# Antibody mutations against diphthamide biosynthesis protein 3

The target is eukaryotic diphthamide biosynthesis protein 3: MGAYYDEIEIEDMVWDAEKRVYHYPCPCGDRFEISRQQLANYEDIATCPSCSLIIRVIYDPVSRHFVR

The starting antibody Fv, numbered sequentially along each chain: VH: EVQLVESGGGLIQPGGSLRLSCAASGFDLSWEVLSWVRQAPGKGLEWVSVIVTSRRTYYADSVKGRFTISRDNSKNTLYLQMSSLRAEDTAVYYCARLESGRFDYWGQGTMVTVSS VL: DIQMTQSPFTLSASVGDRVTITCRASQSINNYLNWYQQKPGKAPKLLIYAASNLQSGVPSRFSGSESGTDFTLTISSLQPEDFATYYCQQHKGIAMTFGQGTKVEIK

Predicted starting complex, target first:
């Protein structure tokens, strides 16, 4: 199997204040990441820095509290 | 000091079941991504399974449906439940920490022999 | 699955020799490649990660490089403790795969 694709609610991700990204566990032992700037730009793909897997992040674009 | 110690290997007949354990010390398994990697005698390394911190599990195609990875964070222990064992499952089984795609800490391994 | 083809299978060398081991990936894997050393009866030990980065505590005579889908482990001056089997490993996707190994033997 090539790239892993799954859909994850933003509420199930963890905010990392030091790196300024939301995290979610990756099967390679790293974490998927998506920044508030990416979410503010209506991006919904979190990527892993250590492999080619991606996930889709489900969020309410009207809420916007997670982009502040 | 970080240590991983595997146990539960042995001789088993084809079709049998066996549960491997990996006891961790020097770190808290609840924050780690853990994996089983095996090595048949005289052969190379083969990734078997991984469990991530959300407890989602992933398997090599060769073991899907027959092996189950799990962990008990209160005992700081990783498990591999093996069933429907075949001769090709004969190997030394290592538990390892998986970090950013790398297996950076390994146990000493436990031998599983599947033979009539 | 991504196949990692390692060469040679066996390599004979003397202490002090420069040793080169190659892995070839069946498709692009970026720099998602690691190298391990394994001695008989022991677990593997991580040497190189992200194709070229030296793991903490590994001697500087070890180095890694990449060109396209070809990856190379180099030992600049072989020491007696370096006689072992070496494996590459890719982690581009879920199914992580290893090369079949290169045994480095004393000449």
């Amino acid at each position: 199997m090539g790239a892993y694709y799954d859909e994850i609610e933003i509420e199930d991700m963890v905010w990392d204040a030091e790196k300024r990204v939301y995290h979610y566990p990756c099967p390679c032992g790293d974490r998927f990441e998506i920044s508030r700037q990416q979410l503010a730009n209506y991006e919904d793909i979190a990527t892993c820095p250590s492999c080619s897997l991606i996930i889709r992040v489900i969020y309410d674009p009207v809420s916007r509290h997670f982009v502040r | 000091e970080v240590q991983l110690v595997e146990s539960g290997g042995g001789l088993i007949q084809p079709g049998g079941s066996l549960r491997l354990s990996c006891a961790a010390s020097g770190f808290d398994l609840s924050w780690e991504v853990l994996s089983w990697v095996r090595q048949a005698p005289g052969k190379g390394l083969e990734w078997v399974s991984v469990i991530v911190t959300s407890r989602r599990t992933y398997y090599a195609d060769s073991v899907k449906g027959r092996f189950t990875i799990s962990r008990d964070n209160s005992k700081n222990t990783l498990y591999l439940q093996m069933s429907s064992l075949r001769a090709e499952d004969t190997a030394v089984y290592y538990c390892a920490r998986l970090e950013s795609g790398r297996f950076d800490y390994w146990g000493q391994g436990t031998m599983v022999t599947v033979s009539s | 699955d991504i196949q990692m083809t390692q060469s040679p299978f066996t390599l004979s060398a003397s202490v002090g020799d420069r040793v080169t081991i190659t892995c070839r990936a069946s498709q692009s894997i970026n720099n998602y490649l690691n190298w391990y050393q394994q001695k008989p009866g022991k677990a593997p030990k991580l040497l190189i990660y992200a194709a070229s980065n030296l793991q903490s505590g590994v001697p500087s005579r070890f180095s890694g490089s990449e060109s396209g889908t070809d990856f190379t482990l180099t030992i600049s001056s072989l020491q007696p403790e370096d006689f072992a089997t070496y494996y590459c490993q890719q982690h581009k996707g879920i199914a992580m795969t290893f090369g079949q190994g290169t045994k480095v033997e004393i000449k």

All structures and binding effects here are predictions from modelled interfaces, not measurements.

## VH L98I and VL K92R/I94T

Is this design a poorer binder than the starting one? Yes, it is predicted to be far poorer. Originally, VH Leu98, VL Lys92 and VL Ile94 rest against target Cys28, Ser52 and Leu53, respectively. The mutant has no reliable modelled placement, so the cause is unclear.

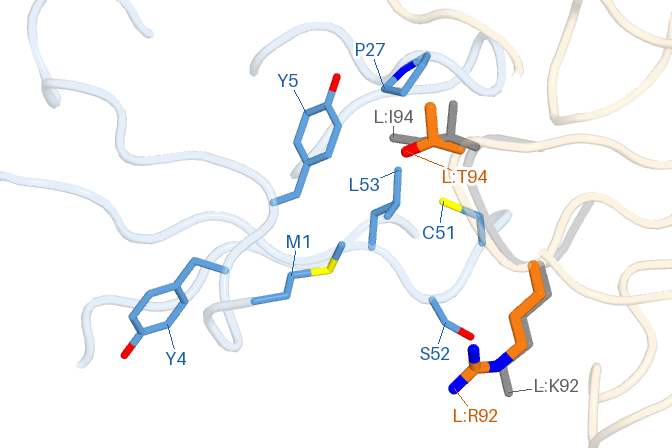
VL K92R/I94T near target Pro27, Ser52 and Leu53, with old side chains gray, new ones orange and target residues blue. Here and below, any dashes link polar atoms that lie close in one sampled model; the discussion ignores those that don't recur across predictions.

## VL K92D

Would you expect K92D to loosen the antibody's hold? No, the predicted hold tightens, making this the incumbent, or best design so far. In CDR-L3, Lys92 packs against target Ser52 and bonds to it backbone to backbone. Asp92 hydrogen-bonds to both its backbone and side chain, suggesting that a short acceptor suits this serine. VH Ser100 also gains a backbone bond with target Gly29.

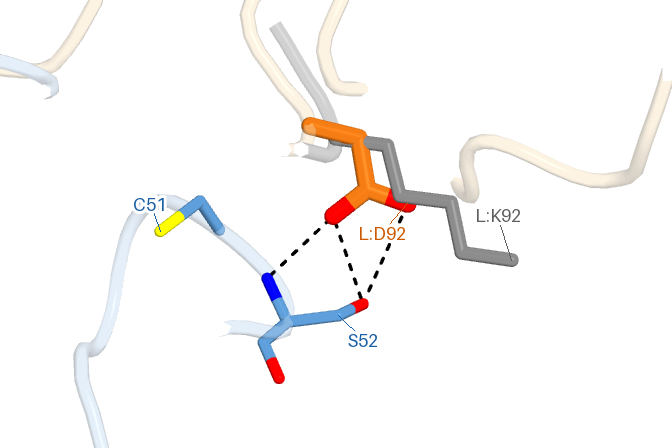
VL K92D beside target Cys51 and Ser52.

## VH V52I/R56H/L98S

Are these mutations likely to strengthen binding? No, they are probably neutral, and the incumbent stays. Ile52 covers target Pro25 to Pro27 as valine does, while Ser98 largely gives up leucine's contact with target Cys28. His56 trades arginine's salt bridge with target Asp6 for a hydrogen bond and packs against target Tyr5 and Tyr24. Gains and losses may cancel.

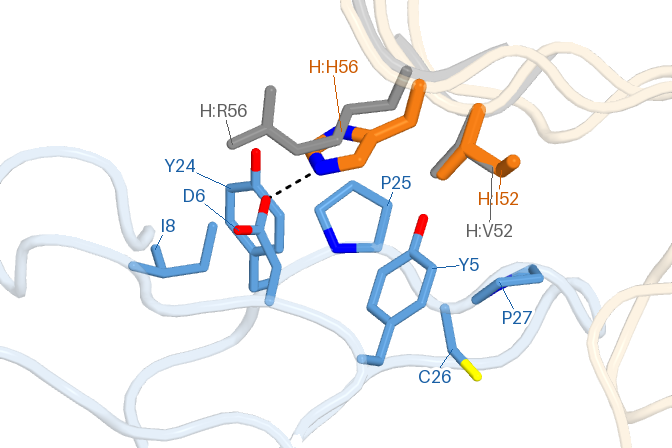
VH V52I/R56H near target Tyr5, Asp6, Tyr24 and Pro25.

## VH L98R

Is L98R likely to hurt the interaction? No, it should help, and this design becomes the incumbent. In CDR-H3, Arg98 keeps leucine's packing against target Cys28 and adds a hydrogen bond to the target's Pro27 backbone. Its long stem and polar tip plausibly serve both roles.

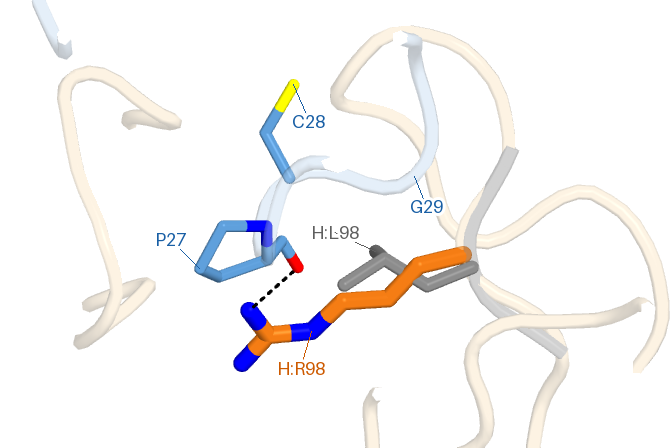
VH L98R beside target Pro27, Cys28 and Gly29.

## VL Y32K/D92Y/G93Y

Would these count as affinity-maturing mutations? No, predicted affinity erodes sharply. Lys32 retains tyrosine's packing on target Ser50 and Cys51 and bonds to the target's Pro49 backbone. Tyr92 replaces aspartate's bonds to target Ser52 with packing and bonds from its own backbone, while Tyr93 only grazes the target. VH Ser100 loses its bond to target Gly29, but no single culprit emerges.

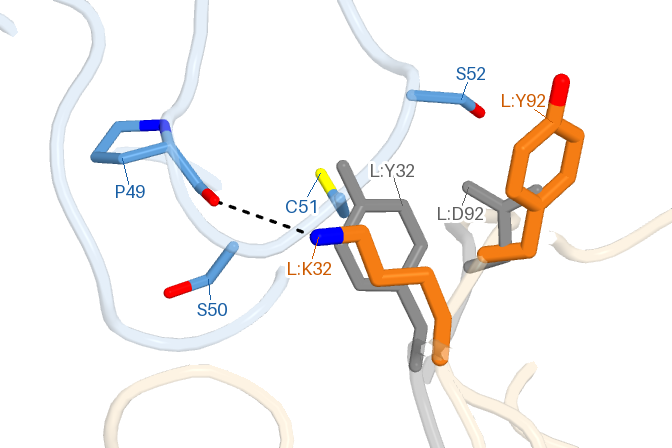
VL Y32K/D92Y near target Pro49, Ser50, Cys51 and Ser52.

## VH V50F

Is the V50F design a poorer binder than the incumbent? Yes, far poorer in the prediction. Val50 in CDR-H2 just brushes target Pro27, whereas Phe50 packs against it. However, VL Ile94 loses that proline and VH Ser100 loses its bond to target Gly29, suggesting that the ring crowds out useful contacts.

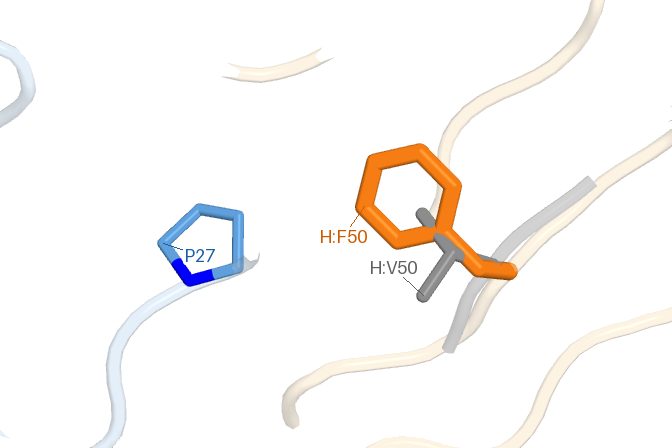
VH V50F beside target Pro27.

## VH V52Y/G101M and VL I94V

Would you expect these mutations to loosen the hold? Yes, the predicted hold loosens greatly. In the incumbent, VH Val52 and VL Ile94 both touch target Pro27, and VH Gly101 bonds backbone to backbone with target Cys28. The mutant cannot be placed with confidence, so crowding by the larger VH residues is only a guess.

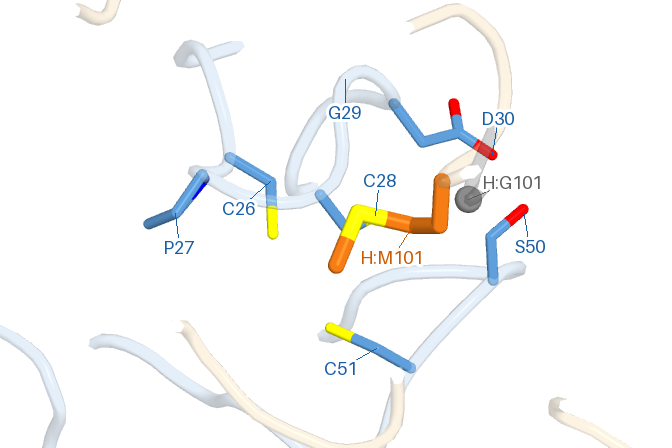
VH G101M, laid onto the earlier design's pose, near target Cys28, Gly29 and Ser50.

## VH R98F/G101H and VL D92E

Is this combination likely to strengthen binding? No, it probably weakens it greatly. VH Phe98 lacks arginine's bond to target Pro27, and VL Glu92 fails to keep aspartate's bonds to target Ser52. VH His101 adds contacts with target Ser50, but the antibody shifts and VL Tyr32 loses its packing on target Ser50 and Cys51. Any of these could contribute.

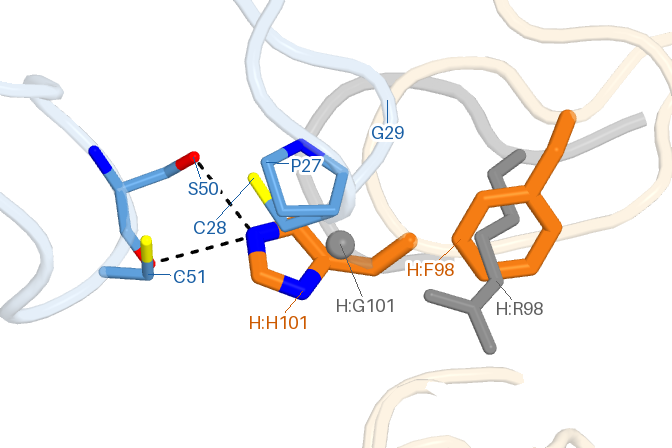
VH R98F/G101H near target Pro27, Cys28 and Ser50.

## VH G101T

Is G101T likely to hurt the interaction? Yes, it is expected to hurt badly. Thr101 packs on target Ser50 but loses glycine's backbone bond with target Cys28, and the neighbouring VH Ser100 bond to target Gly29 also disappears. This suggests that CDR-H3 needs glycine's small size or flexibility to lie against the target backbone.

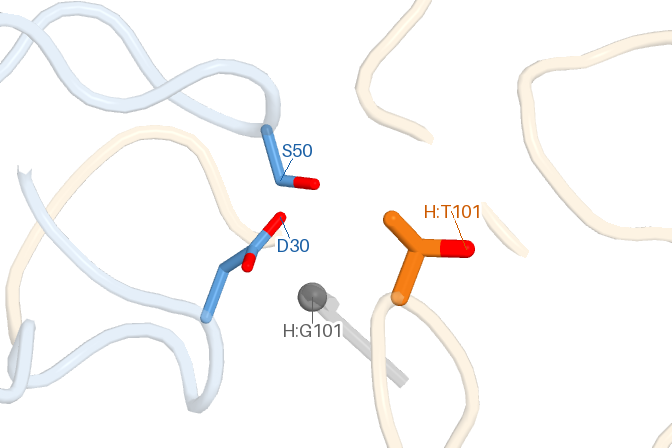
VH G101T near target Asp30 and Ser50, with the old binder laid onto the new pose.

## VH Y58H/S100K and VL Y32W

Would these count as affinity-maturing mutations? Yes, predicted affinity rises, and all three enter the incumbent. VH His58 preserves tyrosine's hydrogen bond and packing with target Tyr5. VH Lys100 keeps the backbone bond with target Gly29 and adds packing on target Asp30, whose charge it complements. The broader VL Trp32 ring extends coverage from target Ser50 and Cys51 to Ser52. Their individual shares are unknown.

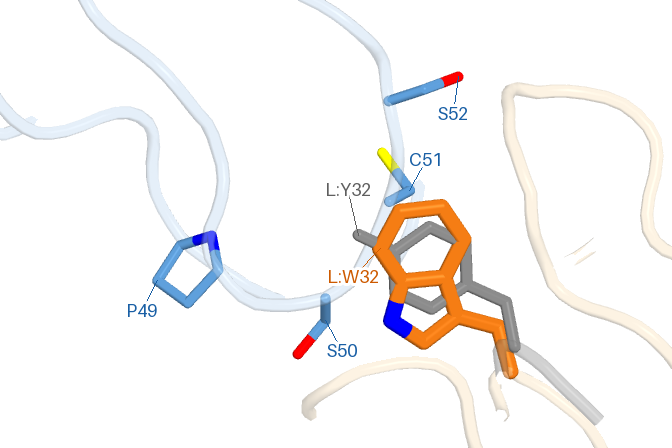
VL Y32W beside target Pro49, Ser50, Cys51 and Ser52.

## VL M96K

Is the M96K design a poorer binder than the incumbent? Yes, it is predicted to be poorer. Lys96 in CDR-L3 packs on target Cys28 as methionine does and even adds a bond to its backbone. The contacts do not explain the loss, though sheltering a charge from water may be costly.

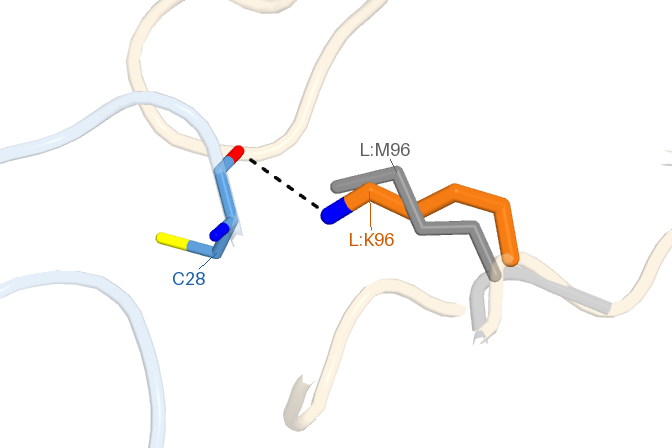
VL M96K beside target Cys28.

## VH G101A and VL D92M/G93S

Would you expect these mutations to loosen the hold? Yes, the modelled hold is much looser. VH Ala101 keeps the backbone bond with target Cys28 and adds packing there, but VL His91 stops packing on target Ser50. VL Met92 can hydrogen-bond to target Ser52 only through its own backbone, and VL Ser93 makes no lasting contact. Crowding at VH 101 is plausible but not isolated.

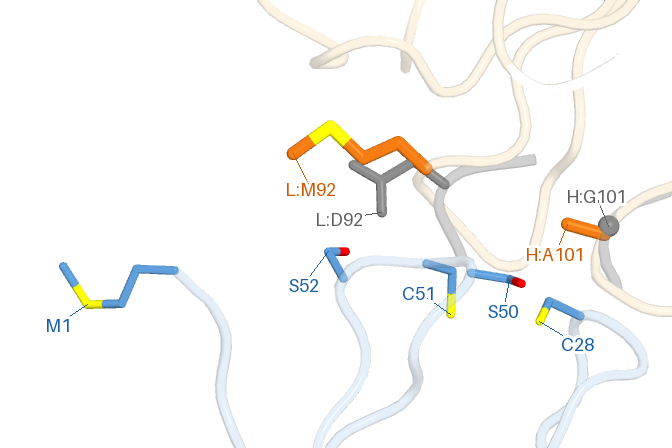
VH G101A and VL D92M near target Cys28, Ser50 and Ser52.

## VH E99Y

Is E99Y likely to strengthen binding? No, it is probably neutral, and Glu99 stays. Both residues merely skim target Cys28 and Gly29, so side-chain chemistry seems to matter little at this CDR-H3 position.

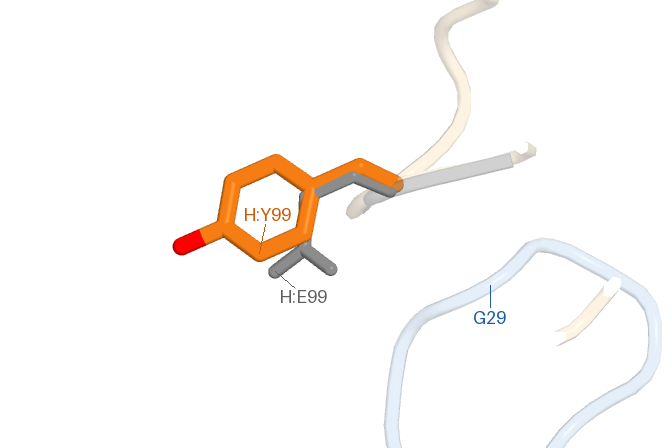
VH E99Y near target Gly29.

## VH G101A and VL W32F/G93A

Are these mutations likely to hurt the interaction? Yes, the predicted damage is large. VL Phe32 lacks tryptophan's reach to target Ser52, and VL Ala93 has no stable contact. VH Ala101 again presses on target Cys28 while VL His91 loses packing on target Ser50. The repetition hints that even a methyl group is too much at VH 101.

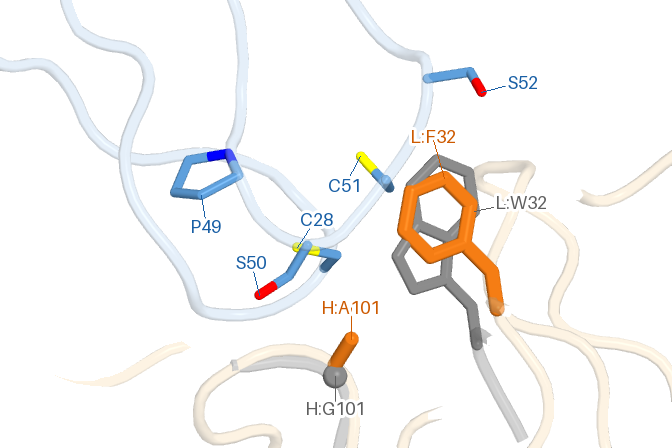
VH G101A and VL W32F near target Cys28, Ser50, Cys51 and Ser52.

## VL G93K

Would G93K count as affinity-maturing? No, predicted affinity stays flat, and the incumbent stands. Gly93 hardly meets the target, whereas Lys93 hydrogen-bonds to target Ser52. The neighbouring VL Asp92 rearranges its bonds to that serine, so contacts may simply be redistributed.

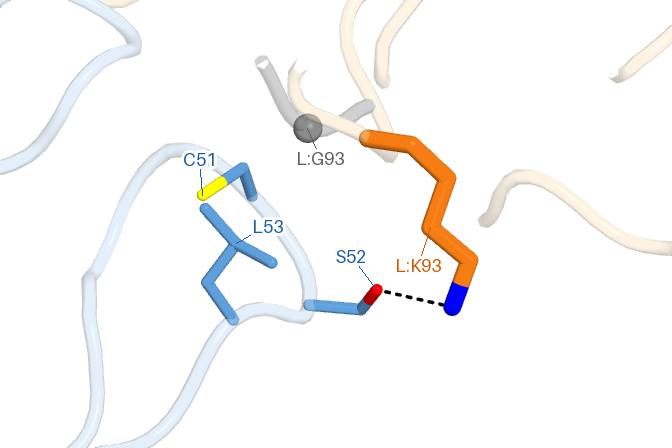
VL G93K beside target Cys51, Ser52 and Leu53.

## VH R98L

Is this reversion a poorer binder than the incumbent? No, it is predicted to be about equivalent, though Arg98 is retained. Leu98 keeps the packing on target Cys28 and loses the bond to target Pro27, against which VH His58 now packs. Arginine's earlier advantage apparently depends on the surrounding residues.

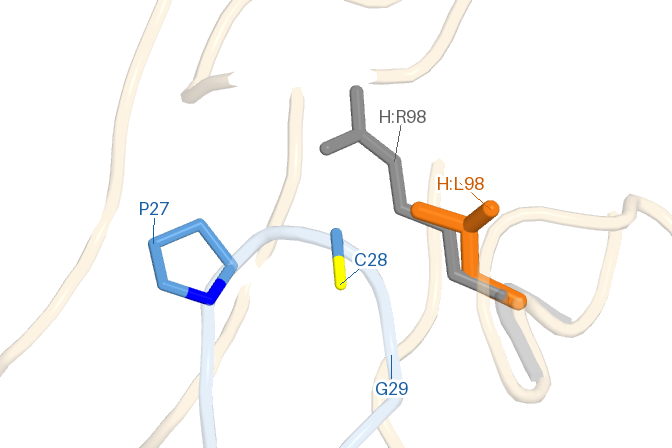
VH R98L beside target Pro27, Cys28 and Gly29.

## VH V33A/H58Q/G101K

Would you expect these mutations to loosen the hold? Yes, it is predicted to loosen severely. Ala33 in CDR-H1 loses valine's contact with target Gly29, and Gln58 loses histidine's bond and packing with target Tyr5. Lys101 reaches target Ser50 and Cys51, perhaps displacing VL Trp32, which loses both. VL His91 also loses its bond to target Ser50.

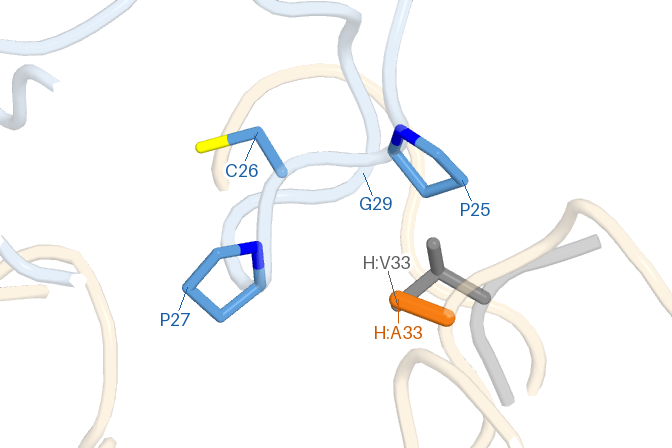
VH V33A near target Pro25, Pro27 and Gly29.

## VH W31L/E99Y and VL D92N

Is this combination likely to strengthen binding? No, it is probably neutral, and the incumbent remains. Neither residue at VH 31 engages the target steadily, and VH 99 stays peripheral. VL Asn92 still hydrogen-bonds to target Ser52, suggesting that a short polar group matters more than negative charge.

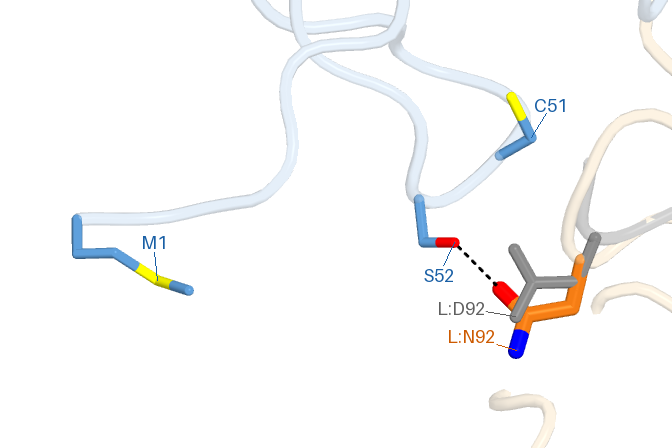
VL D92N beside target Cys51 and Ser52.

## The resulting antibody

The best design carries VH Y58H/L98R/S100K and VL Y32W/K92D. Its interface is modelled with confidence, and it is predicted to bind far better than the starting antibody.

Its sequence is: VH: EVQLVESGGGLIQPGGSLRLSCAASGFDLSWEVLSWVRQAPGKGLEWVSVIVTSRRTHYADSVKGRFTISRDNSKNTLYLQMSSLRAEDTAVYYCARREKGRFDYWGQGTMVTVSS VL: DIQMTQSPFTLSASVGDRVTITCRASQSINNWLNWYQQKPGKAPKLLIYAASNLQSGVPSRFSGSESGTDFTLTISSLQPEDFATYYCQQHDGIAMTFGQGTKVEIK

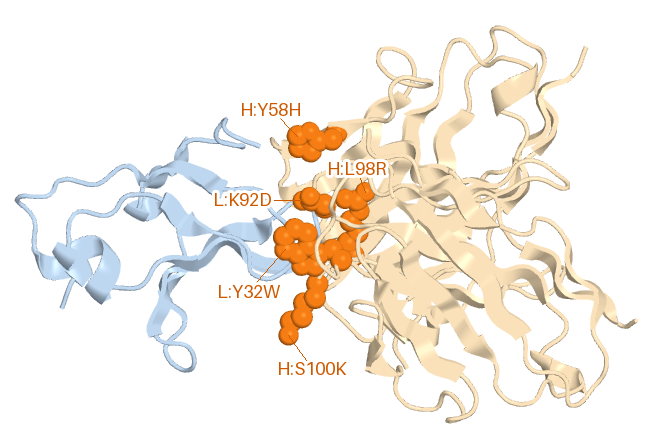
The whole final complex, with the target pale blue, the antibody pale orange and side chains that differ from the start as orange spheres.

## What this target wants

Along the target's Pro25 to Asp30 stretch, the predictions favor close backbone pairing by VH 100 and 101, with glycine at 101. Every design replacing that glycine fares far worse, although only threonine is tested alone. Target Cys28 suits packing from arginine or leucine at VH 98 and methionine at VL 96. Modest aliphatic residues at VH 33, VH 52 and VL 94 surround target Pro27.

At target Ser50 to Ser52, the predictions favor a large aromatic at VL 32, histidine at VL 91 and aspartate or asparagine at VL 92. VH Arg56 pairs with target Asp6, histidine or tyrosine at VH 58 meets target Tyr5, and VH Lys100 lies against target Asp30.

VH 31, VH 99 and VL 93 tolerate some change. Avoid a side chain at VH 101, a bulky ring at VH 50 and lysine at VL 96: each can add a contact while weakening predicted binding.